Scientist: A phenylalanine on one of the target's helices stands out at this site. The target is an SCP2 domain-containing protein from a Hadesarchaea archaeon: MPGVESELFLAGMRSFVNVLLSNVEADPQFQEKTRGKDFSLCNVIRVPPSFREKGIEDAYLRLRLSEGKVEAEVATSLPQADVVLEGDWETWKRVISGQEELSNAVVEGKIQVTQGAEKMDFEIISLVANAMMRSTVPLDVFKLIEPS

The starting nanobody, numbered sequentially rather than by an antibody scheme, is: QVQLVESGGGLVQAGGSLRLSCAASGRNFDFLSFGWFRQAPGKEREIVGAIEAKPDGTYYADSVRGRVTISRDYAQNTVYLQMNSLKPEDTAVYYCAAKPFGKVDLDRFEKKAKYWGQGTQVTVSS

A model of the two together, with the target as the first chain:
């Protein structure tokens, strides 16, 4: 049975993913630029040792675009995706909160393209990144997990 | 960390051609969009043109349209500015700049640029 901290972490991730999904679905530029395209992206959030001590494991956030529909999910292991972006928890927090642009984190190696570099669709990924920065998440739930 | 070094500047006669190079060091060349800028004495720095990170779309300022071509060589991590039909008013220091991938807007490129080269002088004699 997962502990309270693990359940809180996953709930926070699912809340973020749901807001992200709503934001991309409401974005006319996203709808226009993704018409007729199939594409999937997985963000891997590597958790620090302090989270692992509390039973928290890495999170896998997948967004999938298929036949004009957008799906998003939180997984507990790496799902199939065209492109995989991996980074640590602190880097993803800065990206999600808008303190660092995703493209900058990728260029500087703070987020690594671990699968599908040749399949990168920079326009779609940039639109997703903009939607992530607009996805207001109650980061306070994660403060219950982090050291004070 | 990305470092940019321009080369290929020099003295050229009006009507001539010149190719500038911008060598990028560091990782992740493929994830960068590049812009070429110039600054003539006593003038503000202005964009000449830009090339996107894949799919390598190019954009040019109206003042140079039809006379310049921007290209990139992924094997050598280098971006080029080919200038033809050079005029004395093209005399300037030319700078290479880069930003992480994302939409290219010529009017906003300078503000978004994260990495700059030192510049290379181009002098066009009459």
């Amino acid at each position: 049975m997962p502990g309270v901290e693990s359940e809180l972490f996953l709930a926070g991730m699912r809340s973020f993913v749901n807001v992200l999904l709503s934001n991309v679905e409401a974005d006319p530029q996203f709808q226009e630029k993704t018409r007729g395209k199939d594409f999937s992206l997985c963000n891997v959030i590597r958790v620090p040792p302090s989270f692992r001590e509390k039973g928290i494991e890495d999170a896998y956030l997948r967004l999938r675009l298929s036949e004009g529909k957008v799906e998003a999910e939180v997984a507990t292991s790496l799902p199939q995706a065209d492109v995989v972006l991996e980074g640590d928890w602190e880097t993803w927090k800065r990206v999600i909160s808008g303190q660092e642009e995703l493209s900058n984190a990728v260029v500087e190696g703070k987020i690594q393209v671990t699968q599908g570099a040749e399949k990168m669709d920079f326009e779609i990924i940039s639109l997703v990144a903009n939607a992530m920065m607009r996805s207001t998440v109650p980061l306070d739930v994660f403060k219950l997990i982090e050291p004070s | 960390q990305v470092q940019l070094v321009e080369s290929g500047g020099g003295l050229v006669q009006a009507g001539g051609s010149l190719r500038l190079s911008c060598a990028a060091s560091g990782r992740n060349f493929d994830f960068l969009s590049f812009g070429w800028f110039r600054q003539a004495p006593g003038k503000e720095r202005e964009i000449v043109g830009a090339i996107e990170a894949k799919p390598d779309g190019t954009y040019y300022a109206d003042s140079v349209r039809g006379r310049v071509t921007i290209s990139r060589d992924y094997a050598q991590n280098t971006v080029y500015l080919q200038m033809n039909s050079l005029k004395p008013e093209d005399t300037a220091v030319y700078y290479c700049a880069a930003k992480p991938f994302g939409k290219v807007d010529l009017d906003r490129f300078e503000k978004k640029a994260k990495y700059w080269g030192q510049g290379t002088q181009v002098t066009v004699s009459s």

Colleague: That residue is the target's Phe122. All structures and binding outcomes here are computed, not measured. Changed residues are always the nanobody's, and the partners they touch are the target's. A variant becomes the working design only if it is predicted to bind better.

Scientist: In CDR3, Pro100 rests on Ser103, Asn104 and Val107, Phe101 lies against Ser103, Val106, Met120, Phe122 and Ile125, and Lys112 grazes Glu101. Do P100H, F101L and K112Y hurt binding?

Colleague: Yes, predicted binding suffers badly, and no reliable complex emerges. Losing both proline's rigidity and a broad aromatic ring may undermine the loop.

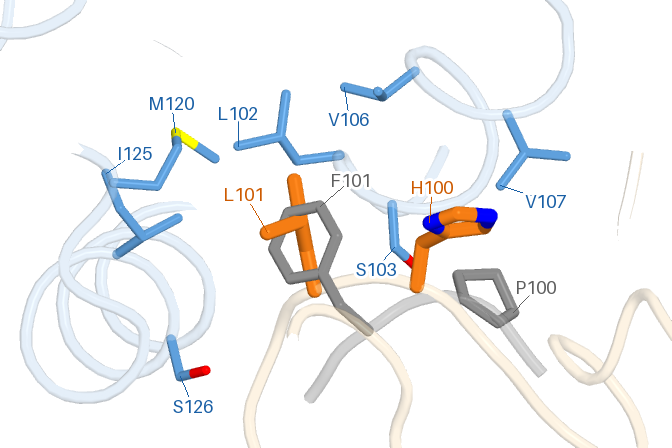
F101L and P100H near target Ser103, Val106 and Val107, with old side chains gray, new ones orange and target residues blue. Throughout, dashed lines are the polar contacts of just the one model drawn; only those that persist from model to model count as bonds in the text.

Scientist: Asn28 in CDR1 touches Val107 and hydrogen-bonds to its backbone, while Lys54 in CDR2 leans on Phe122. Is binding lower or higher after N28L and K54Y?

Colleague: Far lower, in the prediction. The docking is too uncertain to show which change is responsible.

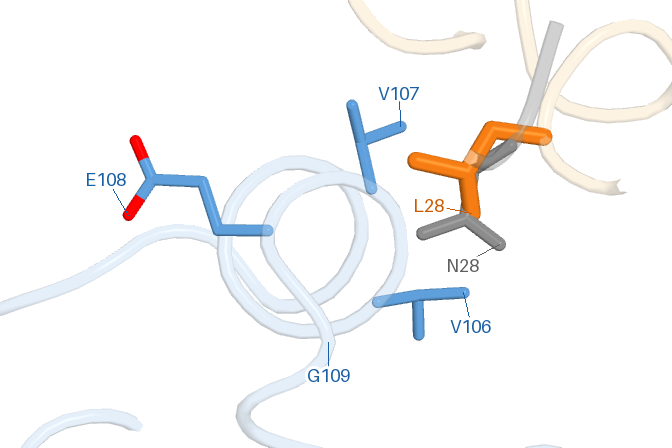
N28L beside target Val107 and Glu108.

Scientist: In CDR1, Asp30 brushes Phe122, and Phe31 covers Val106, Val113 and Phe122. Are D30R and F31Y favorable?

Colleague: Yes, they are predicted to be, and both carry forward. Arg30 reaches Ala117, and Tyr31 adds Met120 to its partners. Together they probably bury more of this nonpolar patch.

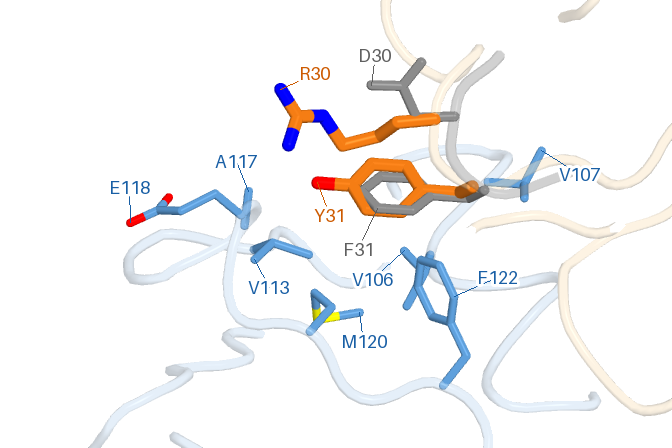
F31Y and D30R with target Val113, Ala117, Met120 and Phe122.

Scientist: Tyr31 and Phe101 now share that patch, and Tyr115 in CDR3 sits on Val107. Should a variant with Y31L, F101I and Y115K bind worse than the working design?

Colleague: Yes, far worse by prediction, with no dependable placement. Removing three aromatic rings likely leaves too little contact surface.

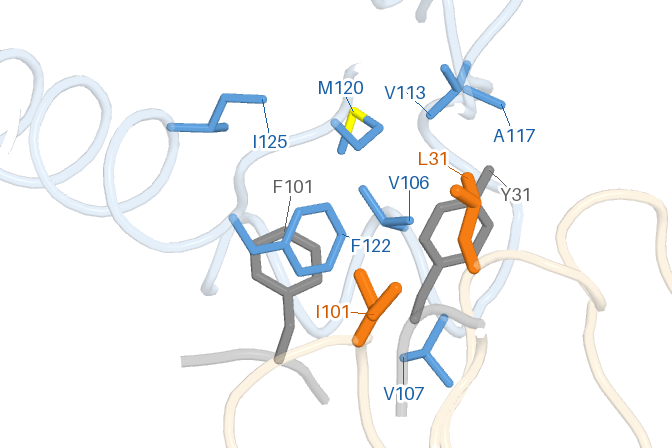
Y31L and F101I near target Val106, Met120 and Phe122.

Scientist: Gly102 in CDR3 skims Ser126, and Tyr115 still meets Val107. Should I expect G102R and Y115F to boost binding?

Colleague: No, expect a steep decline and no trustworthy complex. Arginine may not fit where glycine does, though the missing tyrosine hydroxyl could also matter.

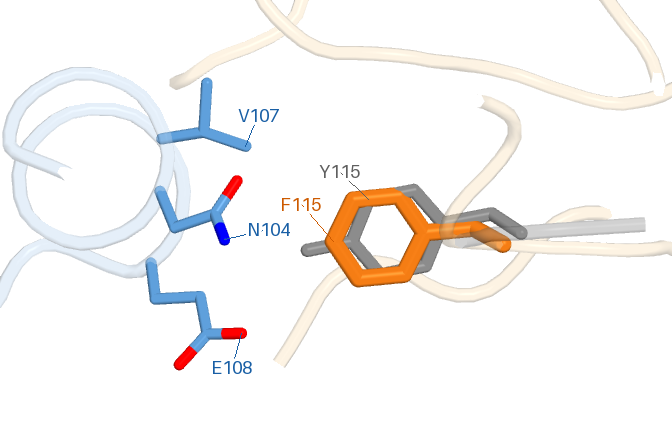
Y115F near target Asn104, Val107 and Glu108.

Scientist: Tyr31 and CDR2's Ala53 both touch Phe122. Before I order Y31F with A53G, do they hurt binding?

Colleague: No, the prediction is essentially neutral, so the working design stands. Phe31 adds Ala117, while Gly53 nearly loses Phe122 and the nanobody's Lys114 stops packing against Asn104. Gains and losses may cancel.

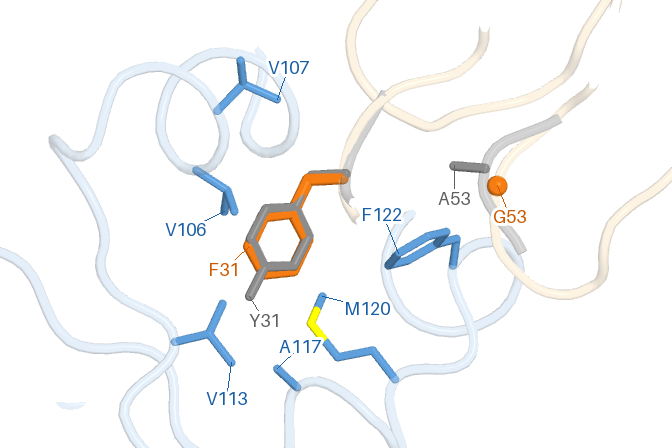
Y31F and A53G with target Ala117, Met120 and Phe122.

Scientist: Tyr31, Ala53 and Phe101 all border Phe122. Is binding lower or higher after Y31W, A53S and F101Y?

Colleague: Lower, as modelled. Trp31 spreads onto Leu102 and Ser103, but Tyr101 loses Val106, Met120 and Ile125, and Ser53 hardly reaches Phe122. The nanobody's Asn28, Lys54 and Lys114 also lose contacts. Two enlarged rings may be competing for space.

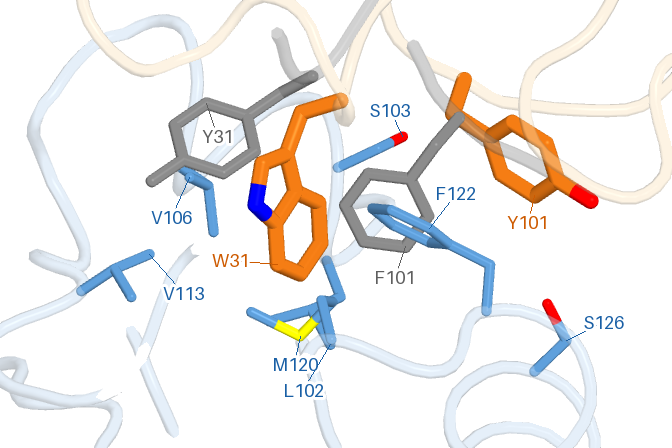
Y31W and F101Y around target Leu102, Val106 and Phe122.

Scientist: Lys54 lies on Phe122 and hydrogen-bonds to the Glu118 backbone, while Phe101 fills the nonpolar patch. Are K54Y and F101M favorable?

Colleague: No, they are predicted to be very unfavorable, with no convincing docking. Tyrosine may be unable to replace lysine's backbone bond, and flexible methionine lacks a flat packing face.

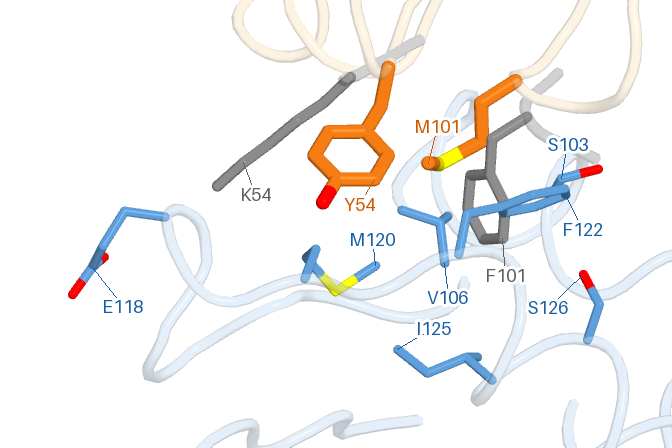
F101M and K54Y near target Glu118, Met120 and Phe122.

Scientist: Arg30 contacts Ala117, and Ala53 and Phe101 contact Phe122. Should R30Y, A53E and F101Y make binding worse?

Colleague: Yes, it is expected to be worse. Tyr30 gives up Ala117 and only grazes Phe122, which Glu53 holds but the nanobody's Lys54 loses. Tyr101 again misses Met120 and Ile125, suggesting its hydroxyl suits this greasy spot poorly.

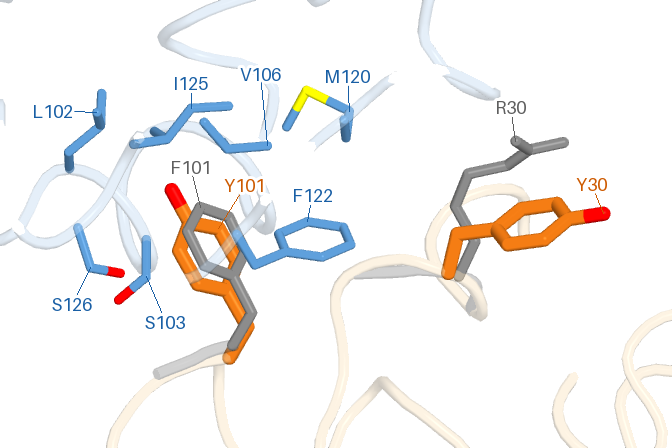
F101Y and R30Y with target Met120, Phe122 and Ile125.

Scientist: Tyr31 covers the patch, and neighboring Leu32 rests on Val107. Should I expect a boost from Y31F and L32R?

Colleague: No, expect a decline. Phe31 keeps the same partners and Arg32 gains a hydrogen bond to the Val107 backbone, but the nanobody's Tyr115 loses Val107 and its Lys114 loses Asn104. The long arginine may displace that end of CDR3.

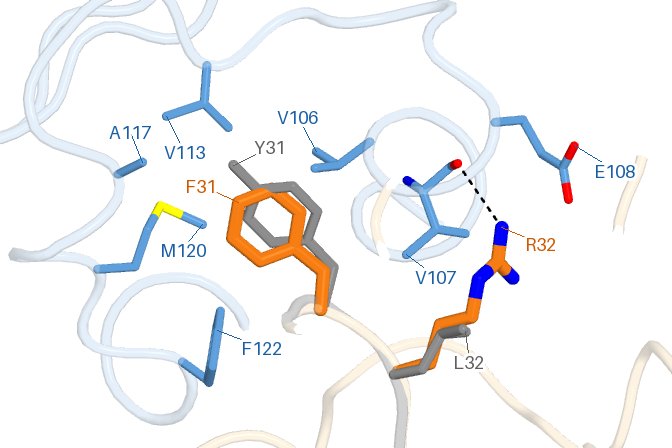
Y31F and L32R near target Val106, Val107 and Phe122.

Scientist: Tyr31 is on the patch and Tyr115 on Val107. Does pairing Y31F with Y115R hurt?

Colleague: Yes, modelled binding suffers. Phe31 adds Ala117, but Arg115 leaves Val107 and scarcely meets Glu108, while the nanobody's Lys114 loses Asn104. A nearby opposite charge seems not to replace ring packing.

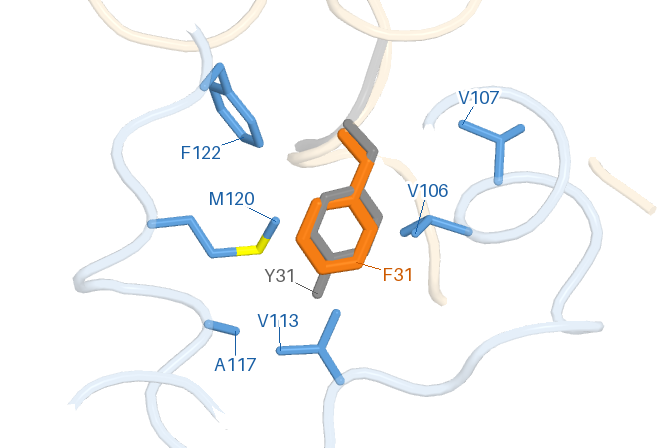
Y31F among target Val113, Ala117 and Phe122.

Scientist: Ser33 in CDR1 and Lys111 in CDR3 have no steady partners. Phe101 spans the patch, its backbone hydrogen-bonded to Ser103. Is binding lower or higher after S33D, F101W and K111S?

Colleague: Higher, by prediction, so all three join the working design. Trp101 keeps the backbone bond and most of the packing, trading Ile125 for a hydrogen bond to Ser126, presumably through its indole NH. The nanobody's Lys114 loses its packing on Asn104. Asp33 and Ser111 have no lasting contacts, so tryptophan is the likeliest contributor, though it is not isolated.

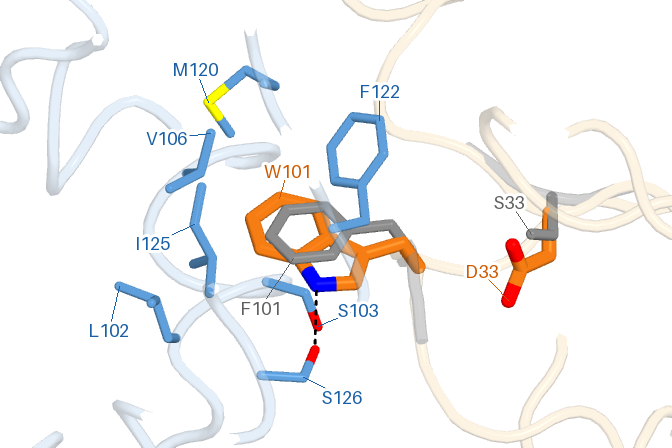
F101W and S33D, with target Ser103, Phe122 and Ser126.

Scientist: Ala53 touches Phe122, and Tyr115 touches Val107. Are A53G and Y115E favorable?

Colleague: No, the prediction is unfavorable. Gly53 almost lets go of Phe122, and Glu115 finds no stable partner. Both lose nonpolar contact, and the target's Glu108 may repel the new acid.

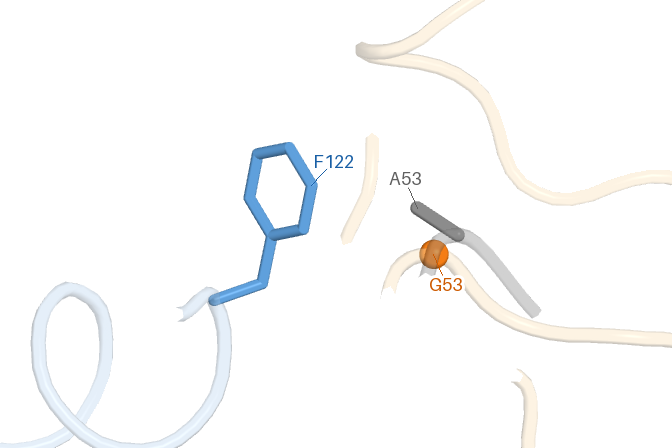
A53G beside target Phe122.

Scientist: Tyr31 covers the patch, Lys54 bonds to Glu118, and Trp101 bonds to Ser126. Should the variant with Y31F, K54N and W101F bind worse?

Colleague: Yes, worse in the model. Phe31 gains Ala117, Asn54 keeps Phe122, and Phe101 swaps Met120 for Ile125. The hydrogen bonds to Glu118 and Ser126 both vanish, which plausibly explains the drop.

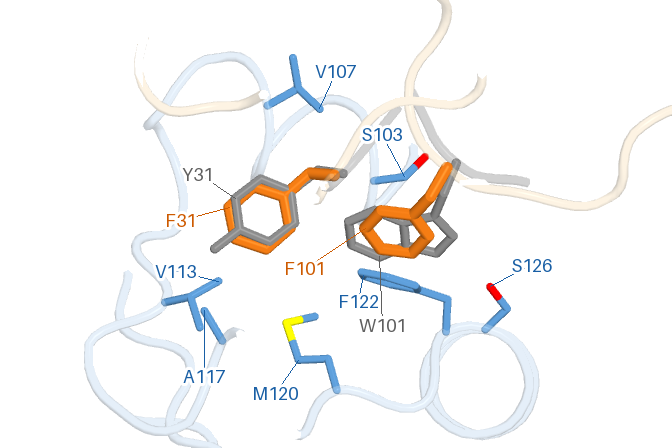
W101F and Y31F near target Met120, Phe122 and Ser126.

Scientist: Asn28 holds Val107, Arg30 meets Ala117, and Trp101 spans the patch. Should I expect N28S, R30E and W101I to boost binding?

Colleague: No, expect a large fall, without a credible complex. Isoleucine probably cannot fill the indole's space, and Glu30 would bring negative charge near the target's Glu118.

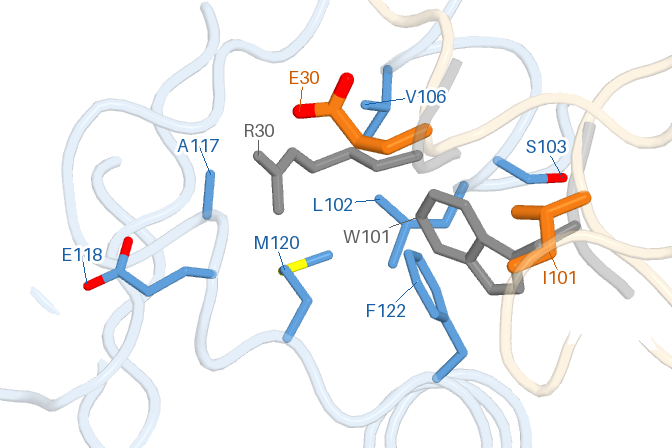
W101I and R30E near target Ala117, Glu118 and Phe122.

Scientist: Pro100 sits on Ser103, Asn104 and Val107, next to Trp101 on the patch. Do P100S and W101S hurt?

Colleague: Yes, predicted binding suffers severely, and the placement is unreliable. Two small polar residues likely strip away the interface's nonpolar core.

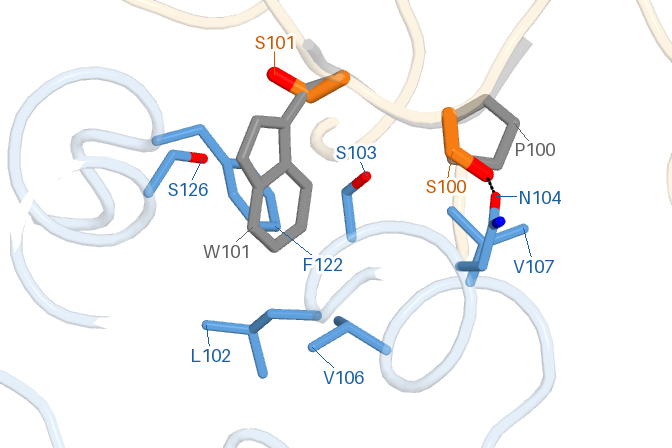
W101S and P100S near target Ser103, Val107 and Phe122.

Scientist: Asn28 touches Val107 and bonds to its backbone, while Lys103 in CDR3 has no steady partner. Is binding lower or higher after N28A and K103P?

Colleague: Higher, as computed, and both are kept. Ala28 stays on Val107 without the hydrogen bond, and Pro103 makes no lasting contact. The contacts don't explain the gain, though proline may stiffen the loop.

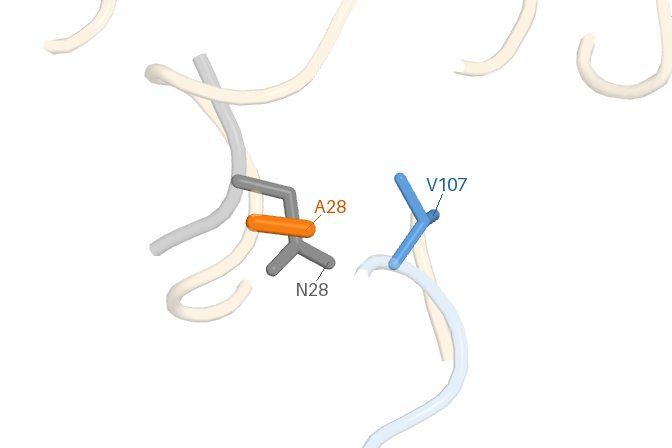
N28A beside target Val107.

Scientist: Pro100 and Tyr115 both press on Val107. Are P100S and Y115S favorable?

Colleague: No, they are predicted to be unfavorable. Ser100 gains a hydrogen bond to Asn104, but neither serine reaches Val107, and the nanobody's Lys114 loses its own bond to Asn104. Uncovering the valine is the likely cost.

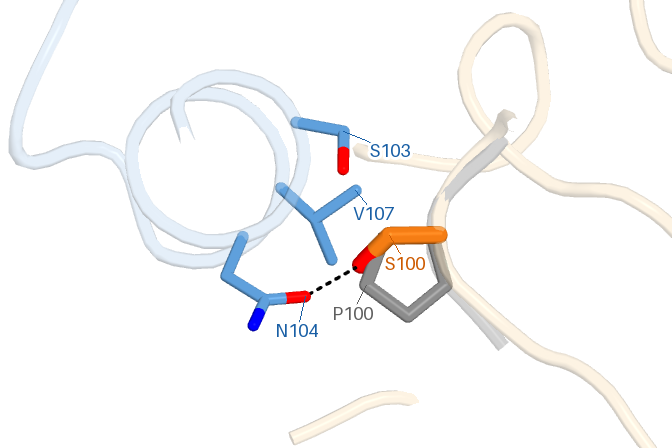
P100S with target Ser103, Asn104 and Val107.

Scientist: Which design comes out best overall?

Colleague: The one carrying N28A, D30R, F31Y, S33D, F101W, K103P and K111S. It is predicted to bind far better than the start, with a confidently modelled interface: QVQLVESGGGLVQAGGSLRLSCAASGRAFRYLDFGWFRQAPGKEREIVGAIEAKPDGTYYADSVRGRVTISRDYAQNTVYLQMNSLKPEDTAVYYCAAKPWGPVDLDRFESKAKYWGQGTQVTVSS

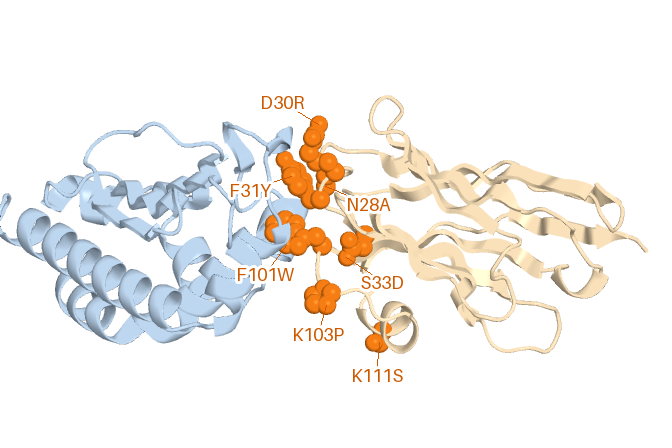
The final complex, target pale blue and nanobody pale orange, with side chains that differ from the start as orange spheres.

Scientist: So what does this target want from a binder?

Colleague: The predictions favor aromatic rings over the target's Val106, Met120 and Phe122: tyrosine or phenylalanine at nanobody position 31, and tryptophan at 101, which also bonds to Ser103 and Ser126. They favor covering the target's Val107 with the nanobody's Ala28, Leu32, Pro100 and Tyr115. At the rim, Arg30 meets Ala117, Ala53 and Lys54 rest on Phe122, and Lys54 and Lys114 bond to Glu118 and Asn104 respectively.

Variants with a nonaromatic residue or tyrosine at 101, tyrosine at 54, or a replacement for Pro100 or Tyr115 are all predicted to bind worse, though these changes always come with others. Above all, the predictions argue against giving up nonpolar packing for a new charge or hydrogen bond.